# Fitting a minibinder to a deaminase domain from Candidatus Falkowbacteria

The surface this binder covers is made largely of loops, bordered by helices and a piece of strand, with acidic, basic and nonpolar side chains close together. It belongs to a CMP/dCMP-type deaminase domain-containing protein from Candidatus Falkowbacteria. Every structure and binding effect here is computed, and none is measured in a laboratory.

Target sequence: MPKQKDDLPQYPHLPIDRKFNFVELYDQWMTEARKASEDRVVCSWWPTGAVLVKDNKIIGRGSNGGRFVPLCPRYLNNCPTGTGYEYCTAECQQTSHAEVSAINDAIALGNSPENADLYLFGHWWACESCWEHIIKHKVKNVFLVRNAHKIFTREKRVQLMEEIKNRLEKKELLRPMDIYWDVK

Starting 68-residue minibinder: MTEFEYMLLLLKEVVKKGEYDRAESIRGNVRKVAGYFSPEERKLLEEILAGLISGDPAKIEAAAKILE

The binder's first residue and first helix lie against target V41, R67, F68 and the stretch from L174 to M177. Its second helix runs past target D39 and R40, reaching D105 and G66.

## G35D

Suppose we introduce G35D: what happens to binding? Predicted binding increases. Binder G35, in helix 2, has no lasting contact with the target, and the aspartate only grazes target R67. A negative charge near that arginine may help, though so light a contact does not fully explain the gain. This variant becomes the current lead.

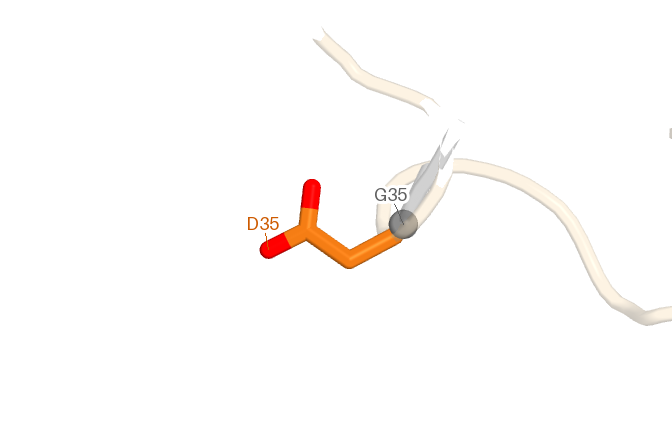
G35D, with the old side chain gray and the new one orange; target residues, blue in these close-ups, are too distant to appear here. Each close-up shows one of several predicted models, with close polar atoms joined by dashes; some don't hold up in repeat predictions, and the text doesn't count them.

## Y36L

Does Y36L strengthen the binder's hold? No, the modelled hold becomes far weaker. In helix 2, binder Y36 rests against target G66 and R67, whereas leucine merely brushes them and Q93. Binder Y6 and S25 gain hydrogen bonds to target R40, but binder E3 leaves target V41 and binder N29 loses its bond to the target's D39 backbone. A flat ring probably covers this loop better than a branched side chain.

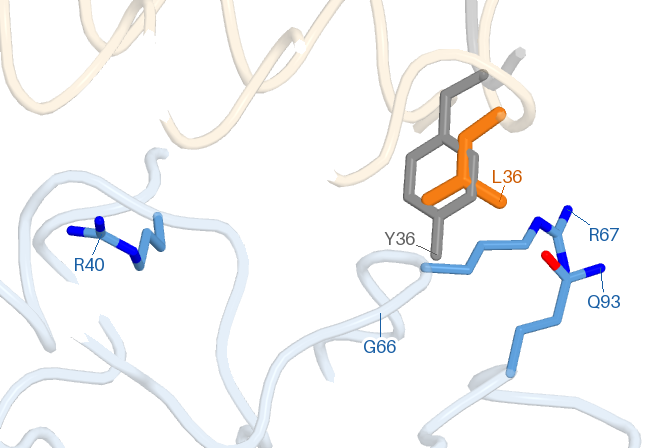
Y36L beside target R40, G66, R67 and Q93.

## K32S

Could K32S boost affinity? No, it is predicted to reduce it sharply. Binder K32 reaches from helix 2 to form a salt bridge with target D105, and with serine there, the binder cannot be placed reliably. Serine is short and uncharged, so losing that bridge is the likely cause.

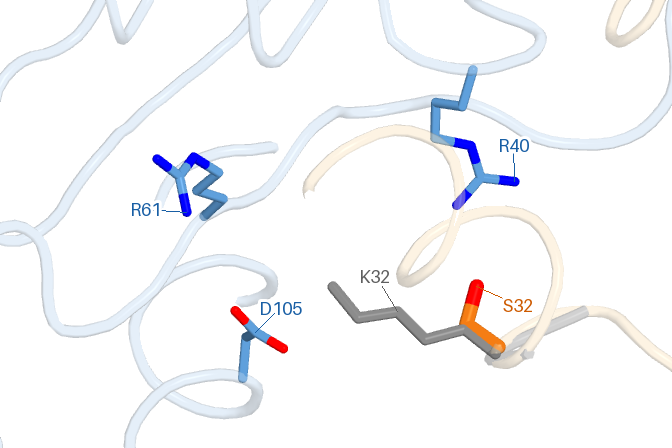
K32S overlaid on the earlier design's pose, with target R40, R61 and D105.

## M1L and R22H

What verdict describes the predicted effect of M1L with R22H? Decline, and a steep one. In the current lead, binder M1 lies against target F68, while binder R22 in helix 2 pairs with target D39 and hydrogen-bonds to the E38 backbone. The variant has no dependable bound arrangement. Histidine may lack the reach and charge for arginine's role, but either replacement could be responsible.

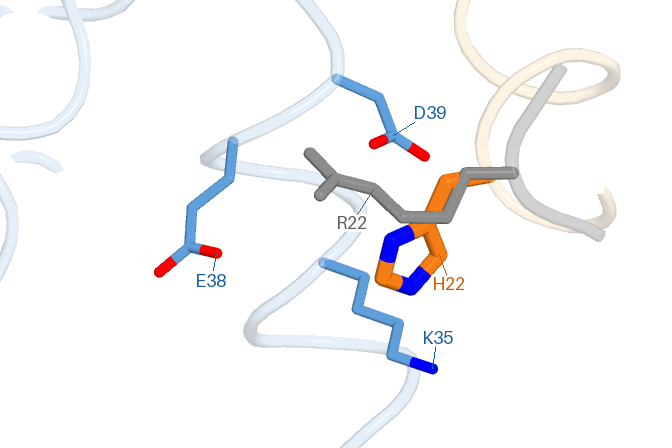
R22H overlaid on the earlier design's pose, with target K35, E38 and D39.

## E13A, D35E and Y36R

What should we expect from E13A, D35E and Y36R together? Greatly diminished binding is predicted, with no trustworthy position for the binder. Alanine trims the helix 1 side chain that meets target M177, glutamate lengthens the acid near target R67, and arginine replaces the ring covering target G66 and R67. Repulsion between arginines is plausible, but the effects cannot be separated.

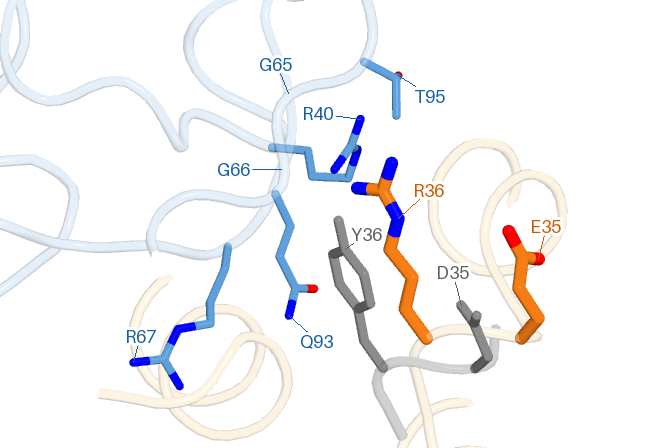
Y36R and D35E near target R40, G66, R67, Q93 and T95.

## I26T and K32E

What is your call on I26T with K32E: keep, cut or indifferent? Cut, because computed binding is far worse. Binder I26 in helix 2 normally leans on target D39, and binder K32 pairs with target D105. The new contacts are uncertain, but an acid facing D105 would probably be repelled, and the smaller threonine may also cost some packing.

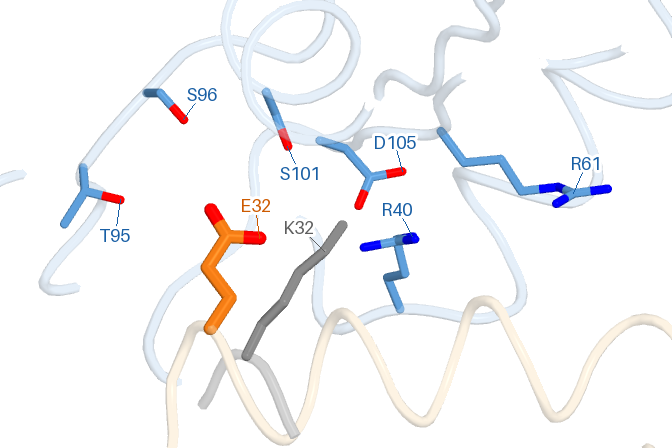
K32E among target R40, R61, S101 and D105.

## M1I, S25Y and N29Y

If M1I, S25Y and N29Y go in together, where does binding go? It falls a long way in the prediction, and no convincing complex emerges. Binder S25 and N29, in helix 2, both hydrogen-bond to target D39 in the current lead, and N29 also sits against target R40. Bulky tyrosines may crowd that loop, although changing binder M1 beside target F68 could contribute.

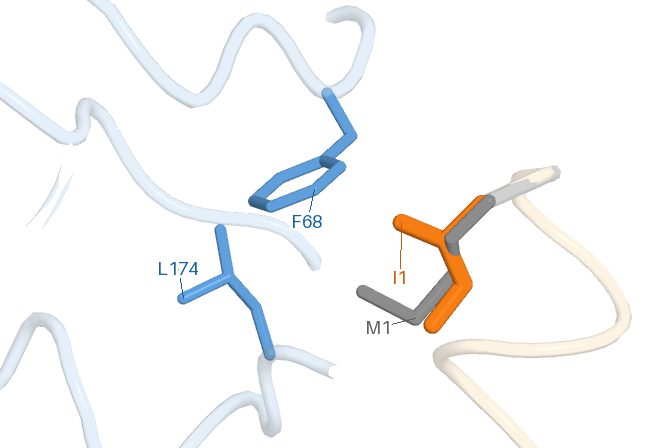
M1I overlaid on the earlier design's pose, with target F68 and L174.

## E3Y and I26H

Do E3Y and I26H tighten the grip? No, the predicted grip is much weaker, and the binder's placement is unresolved. Binder E3 in helix 1 touches target V41, pairs with R67 and accepts a hydrogen bond from the F68 backbone. Tyrosine removes the carboxylate behind those polar contacts, while histidine alters the packing against target D39. Either change might do the damage.

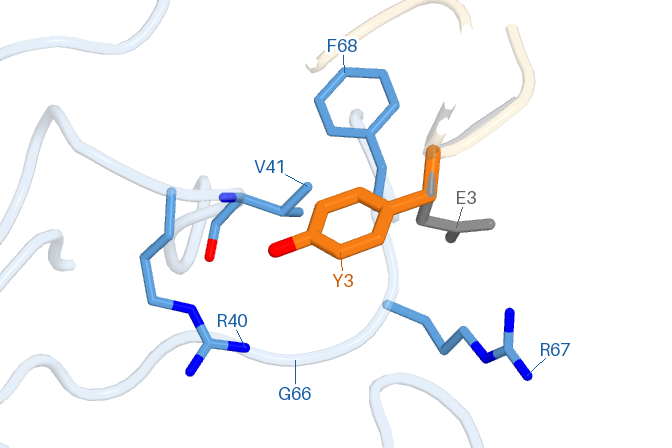
E3Y overlaid on the earlier design's pose, with target V41, R67 and F68.

## V33D and E68D

Could V33D with E68D raise affinity? Yes, predicted affinity rises. Binder V33 in helix 2 only skims target R40, whereas aspartate settles against it and forms a salt bridge. Binder M1 also regains a contact with target L174. The binder's last residue, 68, has no stable target contact in either form, so V33D is the likelier source of the gain, though it is not tested alone. Both replacements join G35D in the current lead.

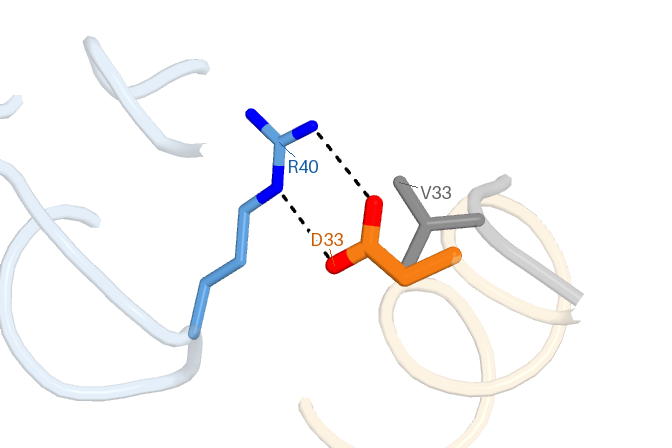
V33D beside target R40.

## M1V, R22Q and S25G

What is predicted for M1V, R22Q and S25G? Decline, by a wide margin. Valine shortens the side chain lying on target F68 and L174, glutamine removes the charge paired with target D39, and glycine removes a hydroxyl bonded to that same acid. Glycine may loosen helix 2 as well. With the new complex too uncertain to interpret, no single cause stands out.

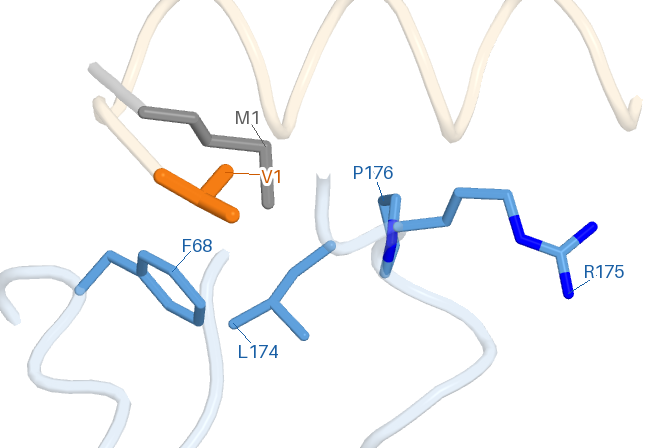
M1V overlaid on the earlier design's pose, with target F68, L174, R175 and P176.

## K32H and I53M

What is the expected outcome of K32H with I53M? Probably much poorer binding, with no well-defined fit. Binder I53, in helix 3, does not consistently touch the target, so suspicion falls on losing the lysine that pairs with target D105. Histidine is shorter and mostly neutral, which fits the serine and glutamate results, although I53M could disturb the fold.

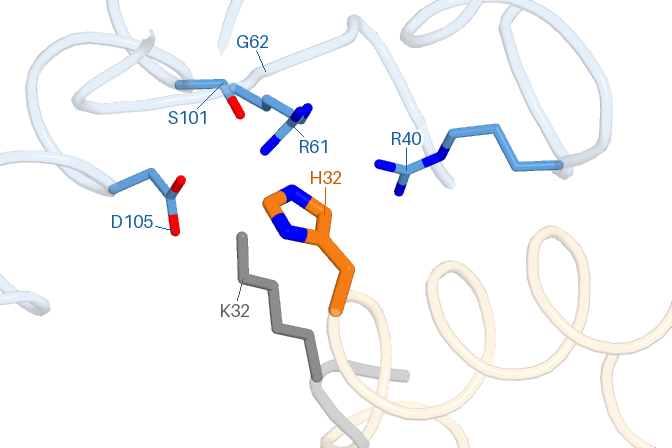
K32H among target R40, R61, S101 and D105.

## Y6F, S25I and D35H

Would you keep Y6F, S25I and D35H, cut them, or shrug? Cut them, since modelled binding worsens. Binder F6 in helix 1 keeps tyrosine's contacts with target V41, F68 and P176 and adds I179. Binder I25 trades a hydrogen bond to target D39 for packing on D39 and R61, and binder H35 just reaches target R67 and T95.

Elsewhere, binder E3, M7 and N29 gain contacts, but binder R22 loses its salt bridge to target D39. That loss, along with the removal of the acid near target R67, may outweigh the added packing.

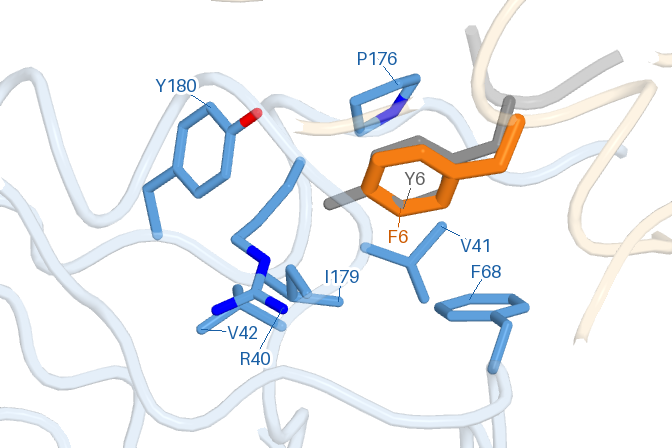
Y6F among target V41, F68, P176 and I179.

## D33W

Now introduce D33W alone: what happens to binding? It drops steeply in the prediction, and the binder finds no reliable seat. Binder D33 lies against target R40 and pairs with its charge. Tryptophan cannot make that salt bridge, and since the earlier valine allows a defined complex without one, bulk is probably part of the problem too.

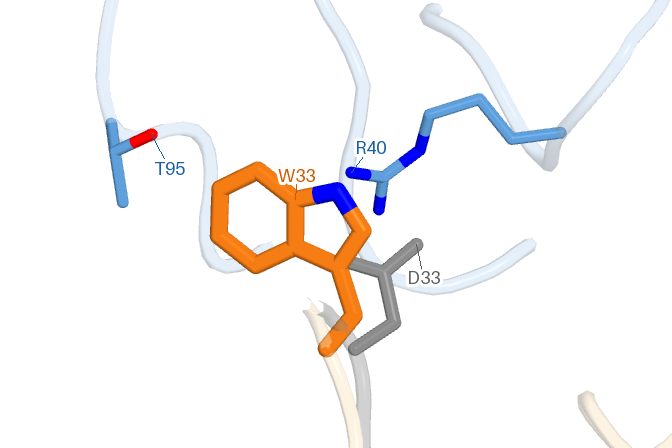
D33W beside target R40 and T95.

## E3D, L10K and Y36H

Do E3D, L10K and Y36H strengthen the hold? Yes, computed binding strengthens. Binder D3 preserves glutamate's contacts, and binder H36 keeps a flat ring against target G66 and R67. In helix 1, where binder L10 simply rests on target D39, lysine adds a salt bridge to it and hydrogen bonds to target Y180 and the E38 backbone.

Binder R22 exchanges its bond to that backbone for a salt bridge with target E38, while coming close to the like-charged target R34. The backbone of binder D35 also bonds to target R67. Lysine's fit to the acidic patch is an attractive explanation, but the gain belongs to the set, and all three replacements enter the current lead.

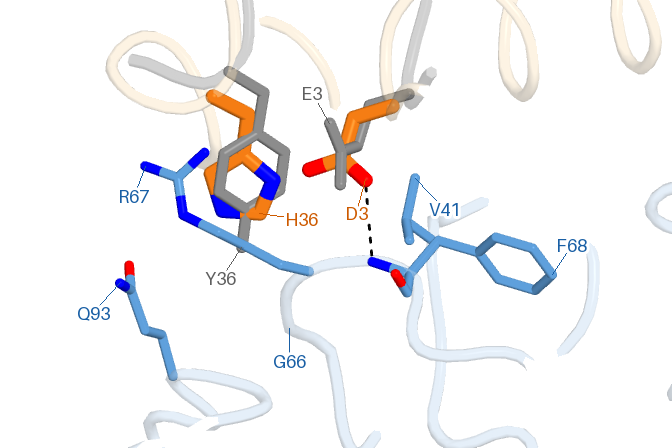
E3D and Y36H with target V41, G66, R67, F68 and Q93.

## V15I and Y20E

Might V15I with Y20E boost affinity? No, predicted affinity stays about level. Neither binder position 15 in helix 1 nor position 20 in helix 2 holds a target contact before or after, which probably explains the flat response. The current lead is unchanged.

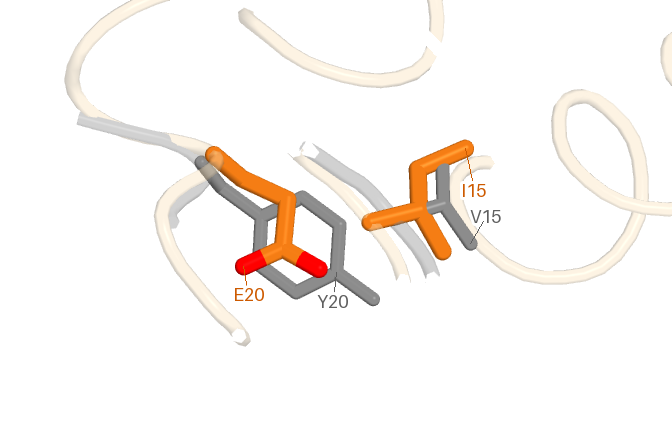
V15I and Y20E, with no target residue near enough to be drawn.

## D3E

How much change in binding is predicted for the reversal D3E? Essentially none. Glutamate keeps the contact with target V41 and the bond to the F68 backbone, but leans on target F68 instead of pairing with R67. Binder D35 takes up a salt bridge to that arginine, and binder Y6 bonds to the target's P176 backbone. Meanwhile, binder K10 loses its bridge to target D39, and binder M7 and E13 lose packing. These shifts appear to cancel, and the current lead retains D3.

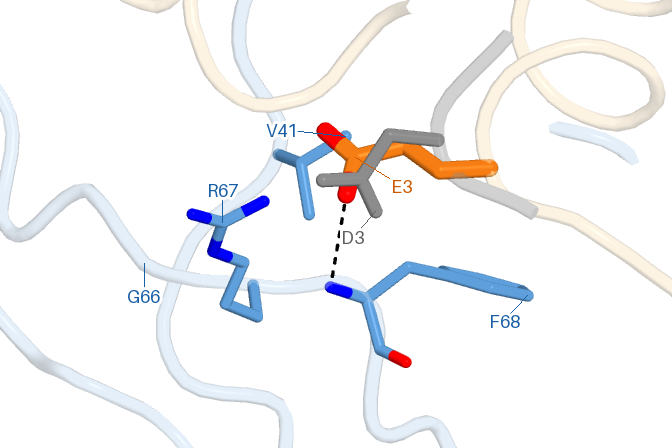
D3E beside target V41, G66, R67 and F68.

## Y6R and R22H

What outcome do you expect for Y6R with R22H? The prediction is severely diminished binding, with no credible docking arrangement. Arginine brings a charge to where binder Y6 nestles among the nonpolar target residues V41, F68 and P176. Histidine is unlikely to sustain the salt bridges from binder R22 to target E38 and D39. Both are plausible costs, and neither is isolated.

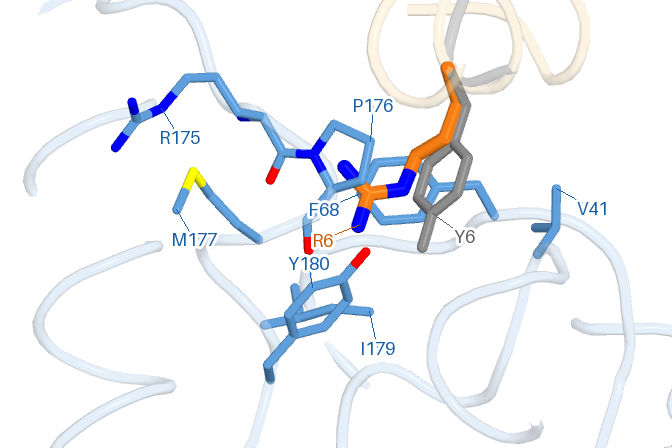
Y6R overlaid on the earlier design's pose, with target V41, F68, P176 and I179.

## D3E, K10L and E13L

Is the combination of D3E, K10L and E13L worth keeping? No, cut it, as predicted binding is far worse. Binder L10 still touches target D39 but loses lysine's salt bridge and hydrogen bonds. Binder L13 stays against target M177, binder E3 lacks the bridge to target R67, and binder M7 and R22 lose some packing. Because D3E alone changes little, the leucines are implicated, with the lost contacts pointing toward K10L.

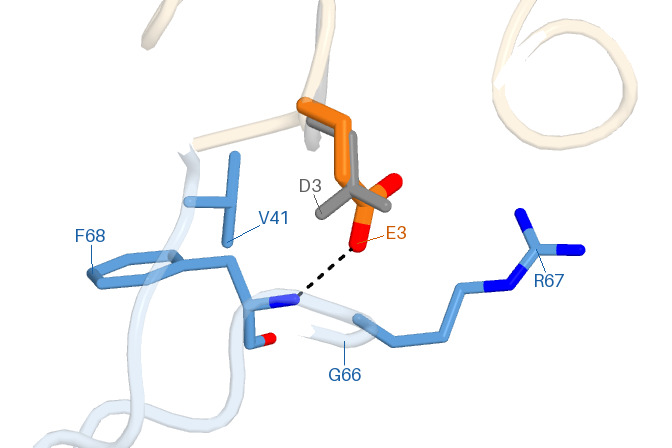
D3E in this combination, with target V41, G66, R67 and F68.

## What this target wants from a binder

The best design overall is the variant that adds E3D, L10K and Y36H to G35D, V33D and E68D. It is predicted to bind far better than the starting design, with a confidently modelled interface.

Its sequence: MTDFEYMLLKLKEVVKKGEYDRAESIRGNVRKDADHFSPEERKLLEEILAGLISGDPAKIEAAAKILD

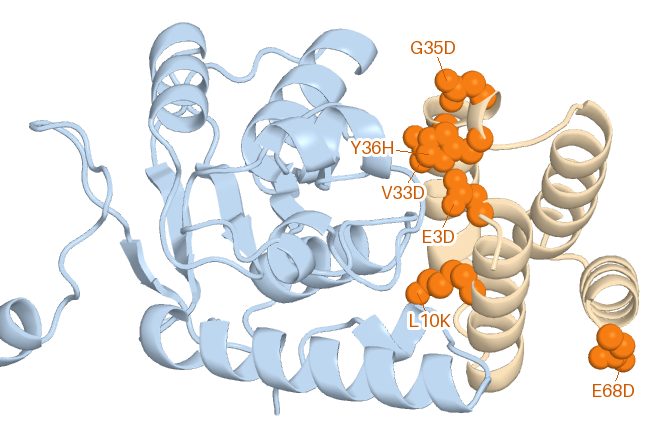
The whole final complex, with the target pale blue, the binder pale orange and the side chains that differ from the start as orange spheres.

The predictions favor a binder that answers the target's charges locally. Long, positive side chains suit binder positions 10 and 22, facing target E38 and D39, and position 32, facing target D105. Acids suit binder position 33, beside target R40, and positions 3 and 35, near target R67. Aspartate and glutamate serve about equally at position 3.

Around these charges, the favored design has an aromatic ring at binder position 6 against target V41, F68 and P176, and a flat ring at position 36 over target G66 and R67. It also retains binder M1, M7, L9, E13 and I26 for packing, and N29 for its bond to the target's D39 backbone.

The predictions argue against removing or reversing the paired charges, crowding target D39 and R40 with large rings, and exchanging the ring at binder position 36 for leucine. Single replacements support the preferences at binder positions 32, 33, 35 and 36 and the tolerance at position 3, while the rest are inferred from contacts and combined changes.